The target is a DUF1795 domain-containing protein from the Bacteroidota/Chlorobiota group.

Target sequence: MLKKLFFIAIIPAIFSTSIFAQETFTNEAAKVSVTLPAGWIYENTEGGIVVHPSEGGFAVFLQVLSGDDLSASLAAADQELQANYTNLQWGEAVARDVNGMSAITVDGTADGILLTVGVIDCPAPNTTLMVGAWGAPDVIERYANDIMLILGSISPAQ

Starting minibinder sequence: RKIAARILKAHARPLIRALEPLPNDPDGEERREVYRRILERRIRRFKEMIDEDGADEDDEELLRELERALRRFE

In silico complex, binder last:
Amino acid sequence: MLKKLFFIAIIPAIFSTSIFAQETFTNEAAKVSVTLPAGWIYENTEGGIVVHPSEGGFAVFLQVLSGDDLSASLAAADQELQANYTNLQWGEAVARDVNGMSAITVDGTADGILLTVGVIDCPAPNTTLMVGAWGAPDVIERYANDIMLILGSISPAQ
Amino acid sequence: RKIAARILKAHARPLIRALEPLPNDPDGEERREVYRRILERRIRRFKEMIDEDGADEDDEELLRELERALRRFE
């Protein structure tokens, strides 16, 4: 008499979707990594990456900057971004911990869009990671969970 | 100045992707007009920076990409 365990063959077929596992990108100079949400792709830039949904219509940038003063880096971002908008207004800056790294984030509005900028103190000396996204409110709401996944995945490498 | 240039470039590339139309997007035309105006300002700012400080080959290529993106509205 042989007991038949019919459960086993059914379950493994469910997980073909794990073949599309999220990619992790590491910046060796800054000693940080980021993990993309499923269905997102990246483009390399000088000192950074742009990540976006494969469907388009939105993107997040990550840019390595020299510096270890997060307030100074954020002030430089504000100054440069003010030149691009007519009515840029920031909310309160928020100090955060991102996987053991000190960070400051700020949300803003300008010209009918929402903006988010963060600056993160990287493990590498004199190195800051700037993260930014912007879009119309409905676009930001559409990708809010993915934005949070990206930010939460930024981690020290090595 | 190097930090400003990196921020300007870093902010520009997401704009190119944000201009791609989304399917079933009822507010898309109004949103794209807002984005078009931001793109024009970004291009103007980038040209000012190039005029003041010069451009390398990567800067020139990015400017061409931005101008191509703007022409999609014409």

The structures and binding effects described here, however plausible, are computed predictions rather than measurements.

## Step 1: D25N and Y35H

The predicted binding outcome for the binder swaps D25N and Y35H, compared with the starting design, is a loss. Tyr35, on the binder's second helix, rests against target Ile113, Trp134 and Gly135 and hydrogen-bonds to the backbone of Ala136. Histidine is shorter and more polar, so it may manage neither job.

D25N removes a negative charge near target Asp138, which sounds helpful, yet the variant cannot be placed reliably on the target. The starting sequence remains the working design.

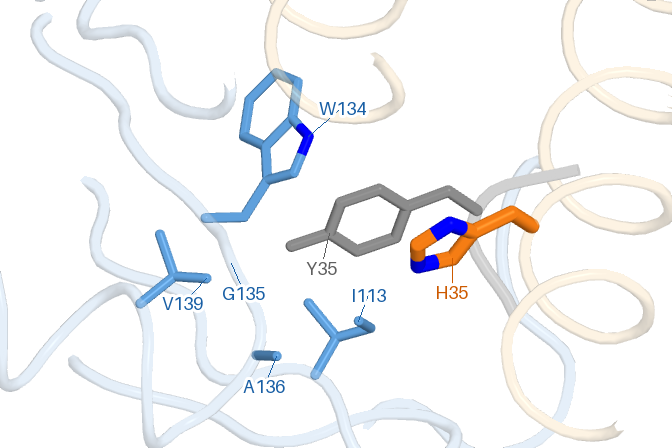
Y35H beside target Ile113, Trp134 and Ala136, with the old side chain in gray, the new one in orange and target residues in blue. These views use one predicted model apiece and draw its polar contacts as dashes; the discussion ignores those that don't recur across predictions.

## Step 2: R17F and Y35M

R17F and Y35M, placed in the working design, shift predicted binding unfavorably. Arg17, on the binder's first helix, forms a salt bridge with target Glu43, leans on His52 and Ala59, and shares a backbone hydrogen bond with Gly57. Phenylalanine cannot supply that charge, while methionine lacks the ring and hydroxyl of binder Tyr35. Either change could explain why no clear binding position emerges, and both are dropped.

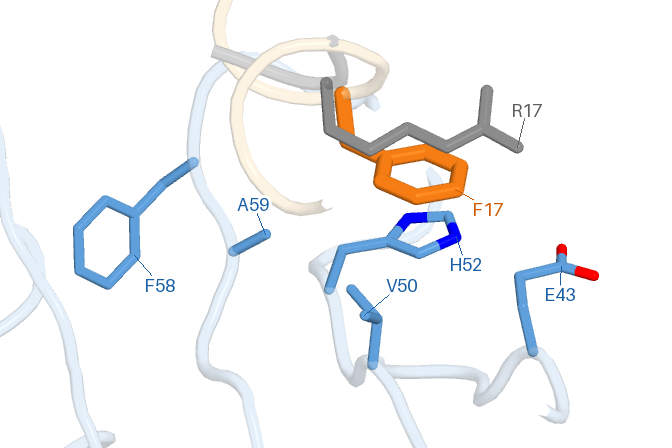
R17F with target Glu43, Val50, His52 and Ala59.

## Step 3: A4I and R41K

Think of A4I with R41K as a predicted downgrade to binding. Binder Ala4 just grazes target Glu80, and binder Arg41 lies against target Asn84. Isoleucine might crowd the first helix, or lysine might cover Asn84 less well, but the variant's placement is too uncertain to tell. Neither swap stays.

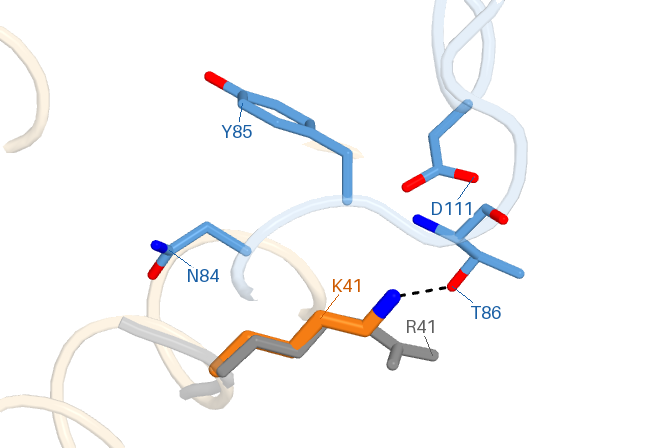
R41K near target Asn84, Tyr85, Thr86 and Asp111.

## Step 4: A4L and H11K

The expected effect of A4L and H11K is that binding gets weaker. Binder His11 nestles against target Leu81 and Trp134 and hydrogen-bonds to Tyr85 and Trp134. A flexible, charged lysine seems a poor substitute for a ring in these largely aromatic surroundings. Leucine at position 4 also adds bulk near target Glu80, so the cause is unresolved. The variant finds no dependable fit and is set aside.

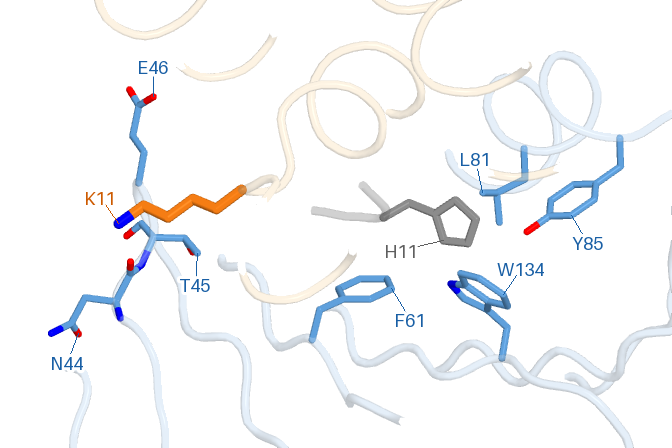
H11K, overlaid on the earlier design's pose, with target residues including Phe61, Leu81, Tyr85 and Trp134.

## Step 5: R31A and D58L

Against the working design, the computed binding outcome for R31A and D58L is a loss. Arg31, on the binder's second helix, pairs with target Asp138 and touches Ala136 and Val139. Alanine has neither the charge nor the reach for this. D58L takes away a third-helix negative charge close to target Glu46, but any relief is not enough to give a well-defined complex. The working design is unchanged.

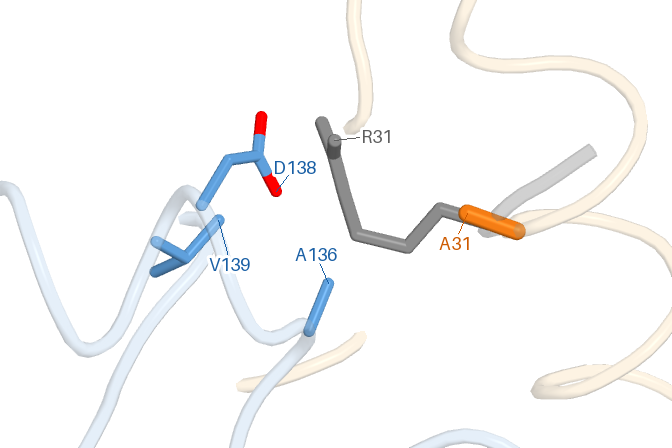
R31A beside target Ala136, Asp138 and Val139.

## Step 6: L22A and Y35R

Putting L22A and Y35R into the working design shifts modelled binding unfavorably. Leu22, in a binder loop, sits against target Gly57, and alanine may be too short to reach it. Arginine replaces the Tyr35 ring with a charged chain next to the hydrophobic Ile113 and Trp134 of the target, a plausible mismatch. No reliable arrangement is available to confirm either idea, and the pair is discarded.

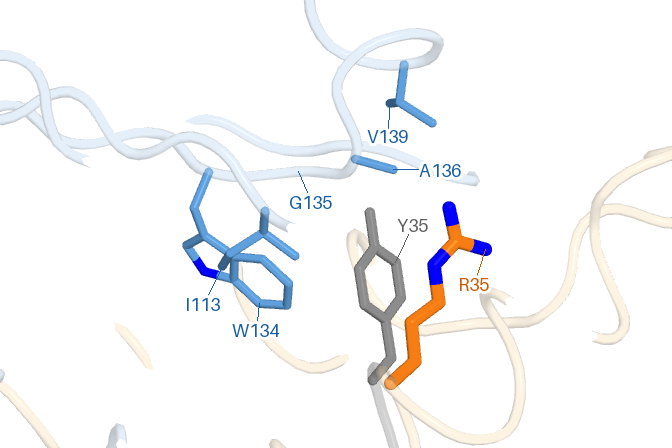
Y35R, overlaid on the earlier design's pose, with target Ile113, Trp134, Gly135 and Ala136.

## Step 7: P21Q and R45E

P21Q with R45E amounts to a downgrade in predicted binding. Binder Arg45 forms a salt bridge from the second helix to target Glu80, so glutamate here probably turns attraction into repulsion. Binder Pro21 only brushes target Glu55, though replacing it could loosen its loop. The variant has no settled position on the target and is not kept.

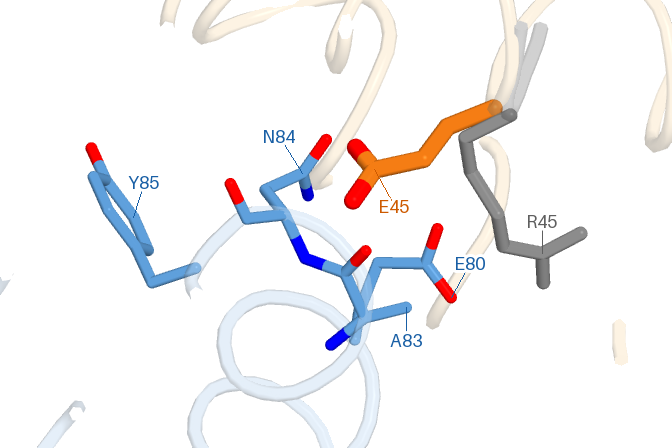
R45E, overlaid on the earlier design's pose, with target Glu80, Ala83 and Asn84.

## Step 8: R17K and E20M

With R17K and E20M, binding is expected to weaken. Lysine keeps the positive charge facing target Glu43, but lacks the flat guanidinium group that may help binder Arg17 lie against target His52. Binder Glu20 only skims the target loop from Glu55 to Gly57. Because the new complex is poorly defined, the contacts cannot separate the two effects. Both swaps are left behind.

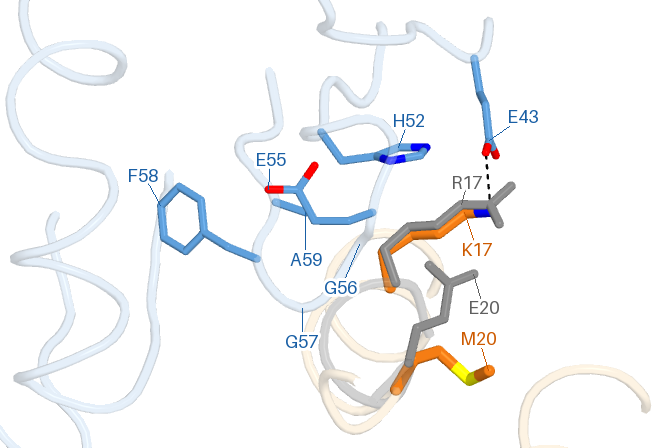
R17K and E20M with target Glu43, His52 and the stretch from Glu55 to Ala59.

## Step 9: I7V and L8K

For I7V and L8K, the predicted result is a loss of binding strength relative to the working design. Binder Ile7 fits against target Ala76, Ala77, Glu80 and Met130, and the smaller valine may leave a gap. Binder Leu8 also touches target Glu80, where lysine could in principle form a salt bridge, but no trustworthy structure emerges to support one. Neither swap is adopted.

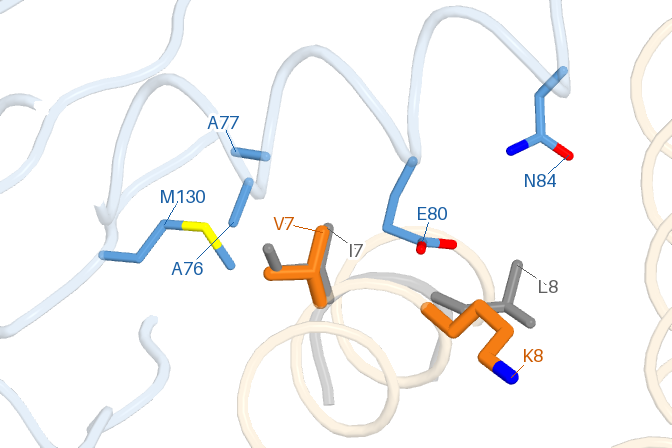
I7V and L8K near target Ala76, Ala77, Glu80 and Met130.

## Step 10: A18I and D27L

A18I and D27L leave predicted binding about where it was. Binder Ala18 makes only glancing contact with target Gly57, Phe58 and Trp134, whereas isoleucine settles against both aromatic rings. D27L removes a negative charge near target Asp138 without adding a lasting contact. Meanwhile, binder Arg17 loses touch with target Ala59. Small gains and costs may cancel, and the working design stays as it is.

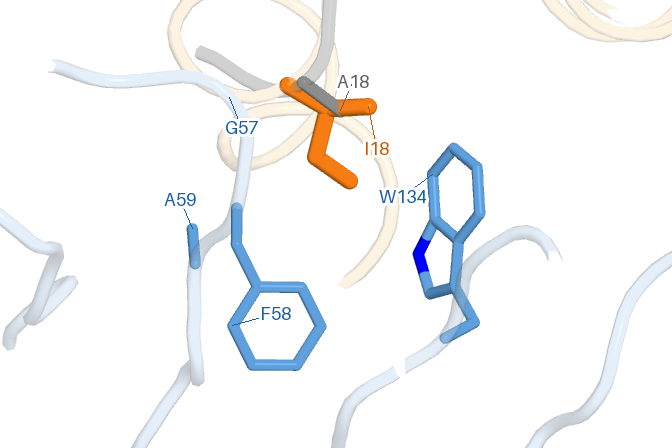
A18I beside target Gly57, Phe58 and Trp134.

## Step 11: L15Y and R45F

Think of L15Y with R45F as a downgrade to modelled binding. Binder Leu15 lies against target Trp134, where tyrosine may be too bulky. Phenylalanine at position 45 cannot maintain the salt bridge to target Glu80. Either could account for the lack of a convincing fit, and the pair is dropped.

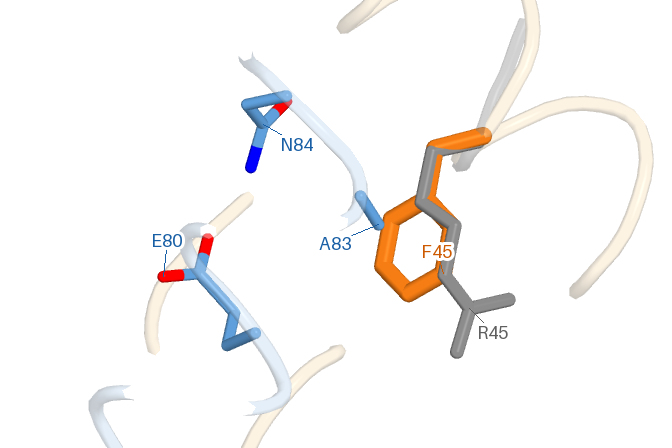
R45F with target Glu80, Ala83 and Asn84.

## Step 12: P14A and R42L

The expected effect of P14A and R42L is that binding gets much stronger. Binder Pro14 sits within the first helix, against target Ala59 and Phe61. Alanine keeps the Phe61 contact and touches target Val50 in place of Ala59. It also has the backbone NH that proline lacks, which may make the helix more regular. On the second helix, Arg42 touches and hydrogen-bonds to target Asn84, while leucine hardly reaches it.

The interface adjusts more widely. Binder His11 now presses against target Asn84 and Tyr85, and binder Glu20 gains a backbone hydrogen bond with target Gly57. Binder Arg6, Arg13 and Arg17 let go of target Leu65, Val50 and Ala59, respectively. A better-seated helix is a plausible explanation, although neither swap is tested alone. Both enter the working design.

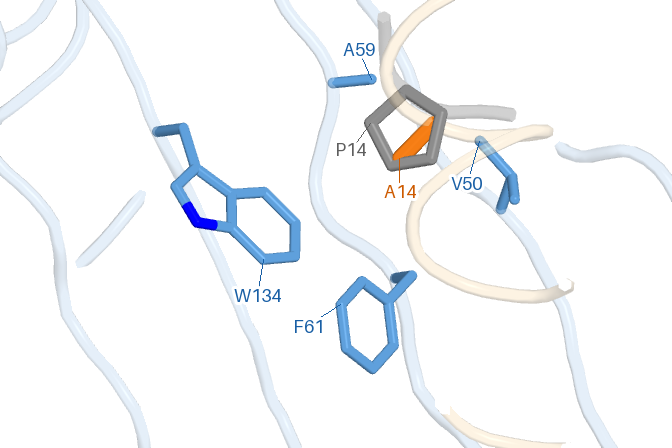
P14A with target Val50, Ala59, Phe61 and Trp134.

## Step 13: P23A and R31N

Compared with the new working design, P23A and R31N bring a predicted loss in binding. Binder Pro23 rests on target Glu55, and binder Arg31 engages target Ala136, Asp138 and Val139. Neither replacement holds a steady contact.

Binder Glu20 also loses its hold on target Gly56 and Gly57. These losses seem to outweigh any benefit from binder Asp25 no longer sitting close to the like charge of target Asp138. The swaps are not kept.

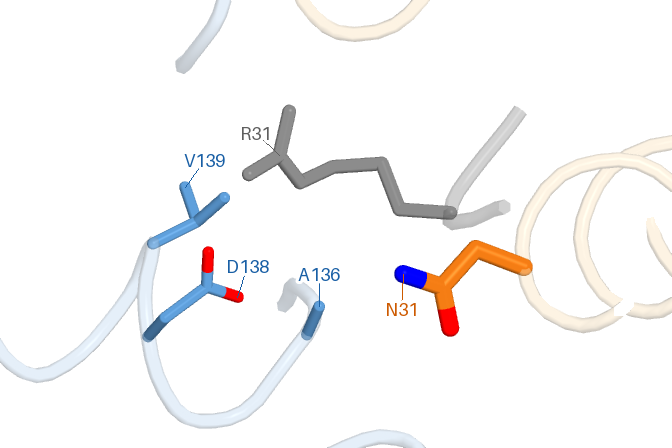
R31N near target Ala136, Asp138 and Val139.

## Step 14: E20A and I38M

E20A and I38M, added to the working design, shift computed binding unfavorably. Alanine at position 20 gives up the contact with target Gly56 and the backbone bond to Gly57. On the second helix, methionine keeps Ile38's contacts with target Tyr85 and Ile113 and adds Trp134.

However, binder Ile7 parts from target Ala76 and Ala77, and binder Leu8 from target Glu80. The extra local contact may come with poorer seating of the first helix. Both swaps are discarded.

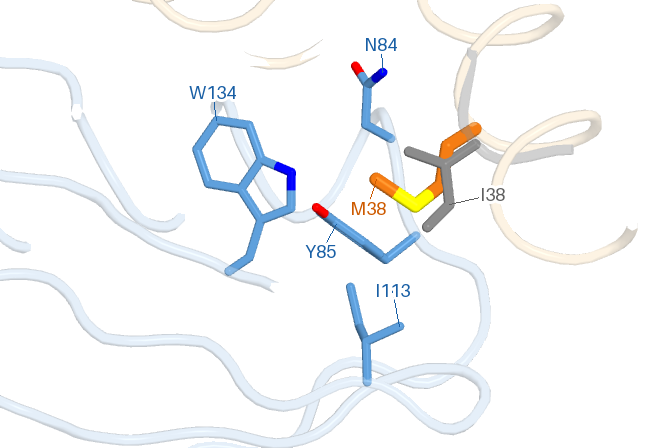
I38M among target Asn84, Tyr85, Ile113 and Trp134.

## Step 15: E20Y and Y35T

E20Y with Y35T counts as a predicted downgrade to binding. Tyrosine at position 20 preserves the backbone bond to target Gly57 but not the contact with Gly56. Threonine at position 35, probably too short, loses the contacts with target Ile113 and Gly135 and the hydrogen bond to Ala136. Binder Pro23 also leaves target Glu55.

New contacts elsewhere, including binder Arg6 with target Leu65, and less negative charge near target Asp138 apparently do not compensate. The working design stands.

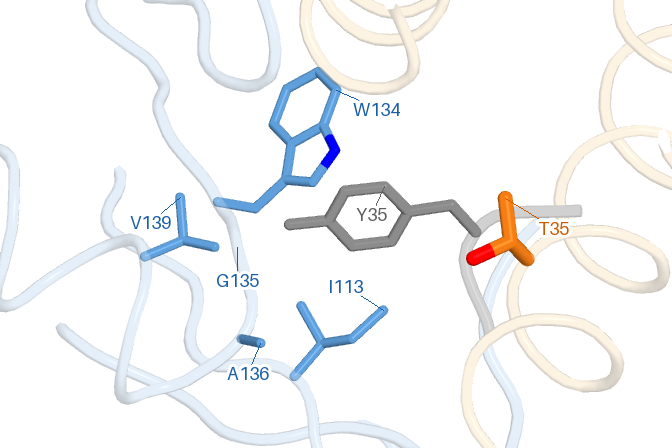
Y35T beside target Ile113, Trp134, Gly135 and Ala136.

## Step 16: A4G and L15V

With A4G and L15V, binding is predicted to become much stronger. In the working design, Leu15 no longer holds a steady target contact, but the smaller valine sits against target Trp134. Glycine at position 4, like alanine, merely brushes target Glu80.

The backbone bond from binder Arg17 to target Gly57 gives way to one from binder Ala18. Binder Arg6 and Arg17 pick up target Leu65 and Val50, respectively, while binder His11 and Glu20 release target Asn84 and Gly56.

Glycine and valine usually favor helices less than the residues they replace, so the gain may come from smaller side chains letting the helix settle more snugly. Their separate contributions are unknown, and both are carried forward.

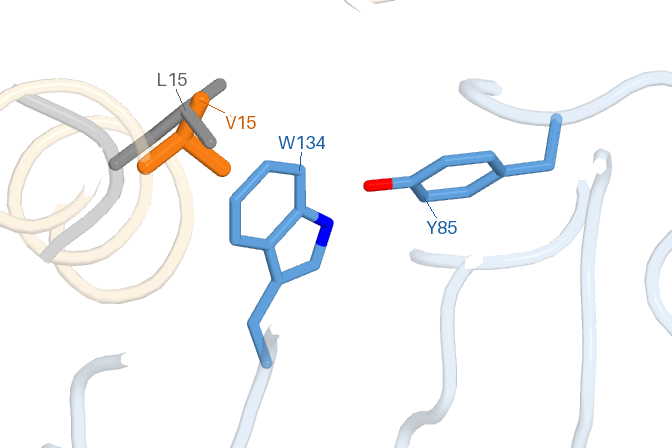
L15V with target Tyr85 and Trp134.

## Step 17: R45Q and E57D

The modelled binding outcome for R45Q and E57D, against the updated working design, is a loss. Binder Arg45 forms a salt bridge with target Glu80 and lies against Asn84. Glutamine offers a hydrogen bond to Glu80 and touches target Ala83 instead. Binder position 57 has no lasting target contact before or after.

Binder Lys9 gains a salt bridge with target Glu46, but the contacts that binder Arg6, Arg17 and Ala18 acquired in the previous step disappear. Losing the charge at position 45 is the likelier cause, though it is not isolated. Neither swap stays.

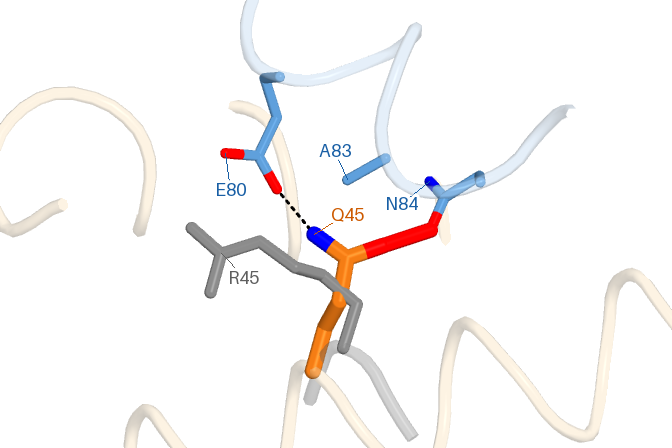
R45Q beside target Glu80, Ala83 and Asn84.

## Step 18: R6L and R13K

R6L and R13K, placed in the working design, leave predicted binding essentially unchanged. Leucine at position 6 keeps the contact with target Leu65 and adds Glu46 and Gln63. Lysine at position 13 retains the salt bridge with target Glu43, touching Val50 in place of Thr45, and binder Lys9 pairs with target Glu46. Each replacement seems to do its predecessor's main job, and the extra contacts bring no clear benefit. The swaps are not adopted.

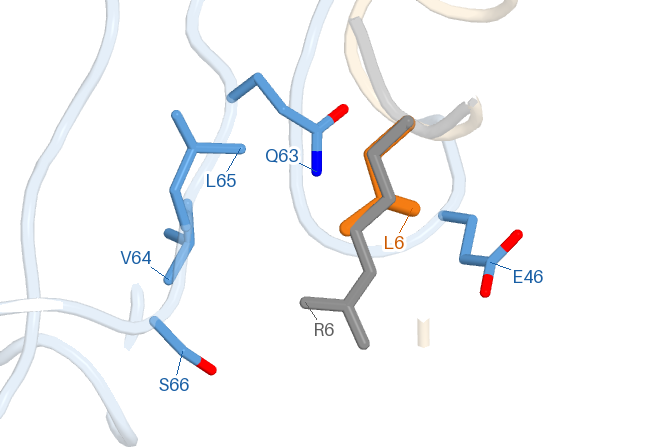
R6L with target Glu46, Gln63 and Leu65.

## The final design and what the target wants

The best design overall comes from step 16 and carries A4G, P14A, L15V and R42L. It is predicted to bind far better than the start, with a confidently modelled interface.

Final sequence: RKIGARILKAHARAVIRALEPLPNDPDGEERREVYRRILERLIRRFKEMIDEDGADEDDEELLRELERALRRFE

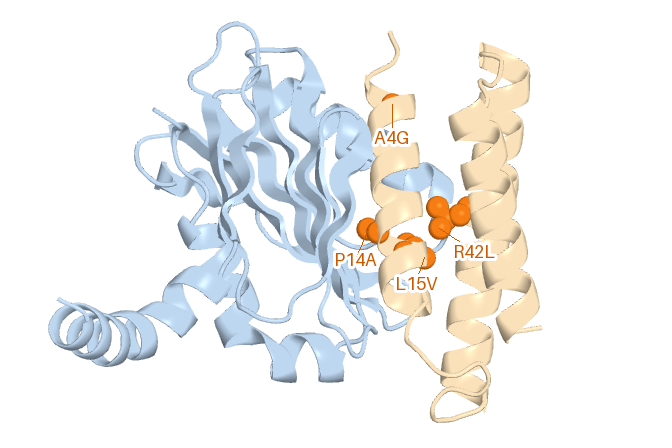
The whole final complex, with the target in pale blue, the binder in pale orange and side chains that differ from the start as orange spheres.

The predictions favor a first helix with compact side chains facing the target's aromatic residues: binder Ala10 and Ala14 against target Phe61, and binder Val15 and Ala18 against target Trp134. A small residue also appears to suit position 4. Binder Ile7 supplies hydrophobic bulk near target Ala76, Ala77 and Met130, and binder His11 offers a ring that hydrogen-bonds to target Tyr85. On the second helix, aromatic Tyr35 and branched Ile38 together cover target Tyr85, Ile113 and Trp134.

Around this core, the predictions favor positive charges opposite the target's acids: binder Arg13 and Arg17 at target Glu43, Arg31 at target Asp138, Arg41 at target Asp111, and Arg45 at target Glu80. Lysine appears acceptable at position 13, as does leucine at position 6.

They argue against proline at binder position 14, added bulk at 4 or 15, replacing His11 or Tyr35, and giving up arginine at 17, 31 or 45. Every swap here comes with a partner, so each of these single-position preferences remains an inference.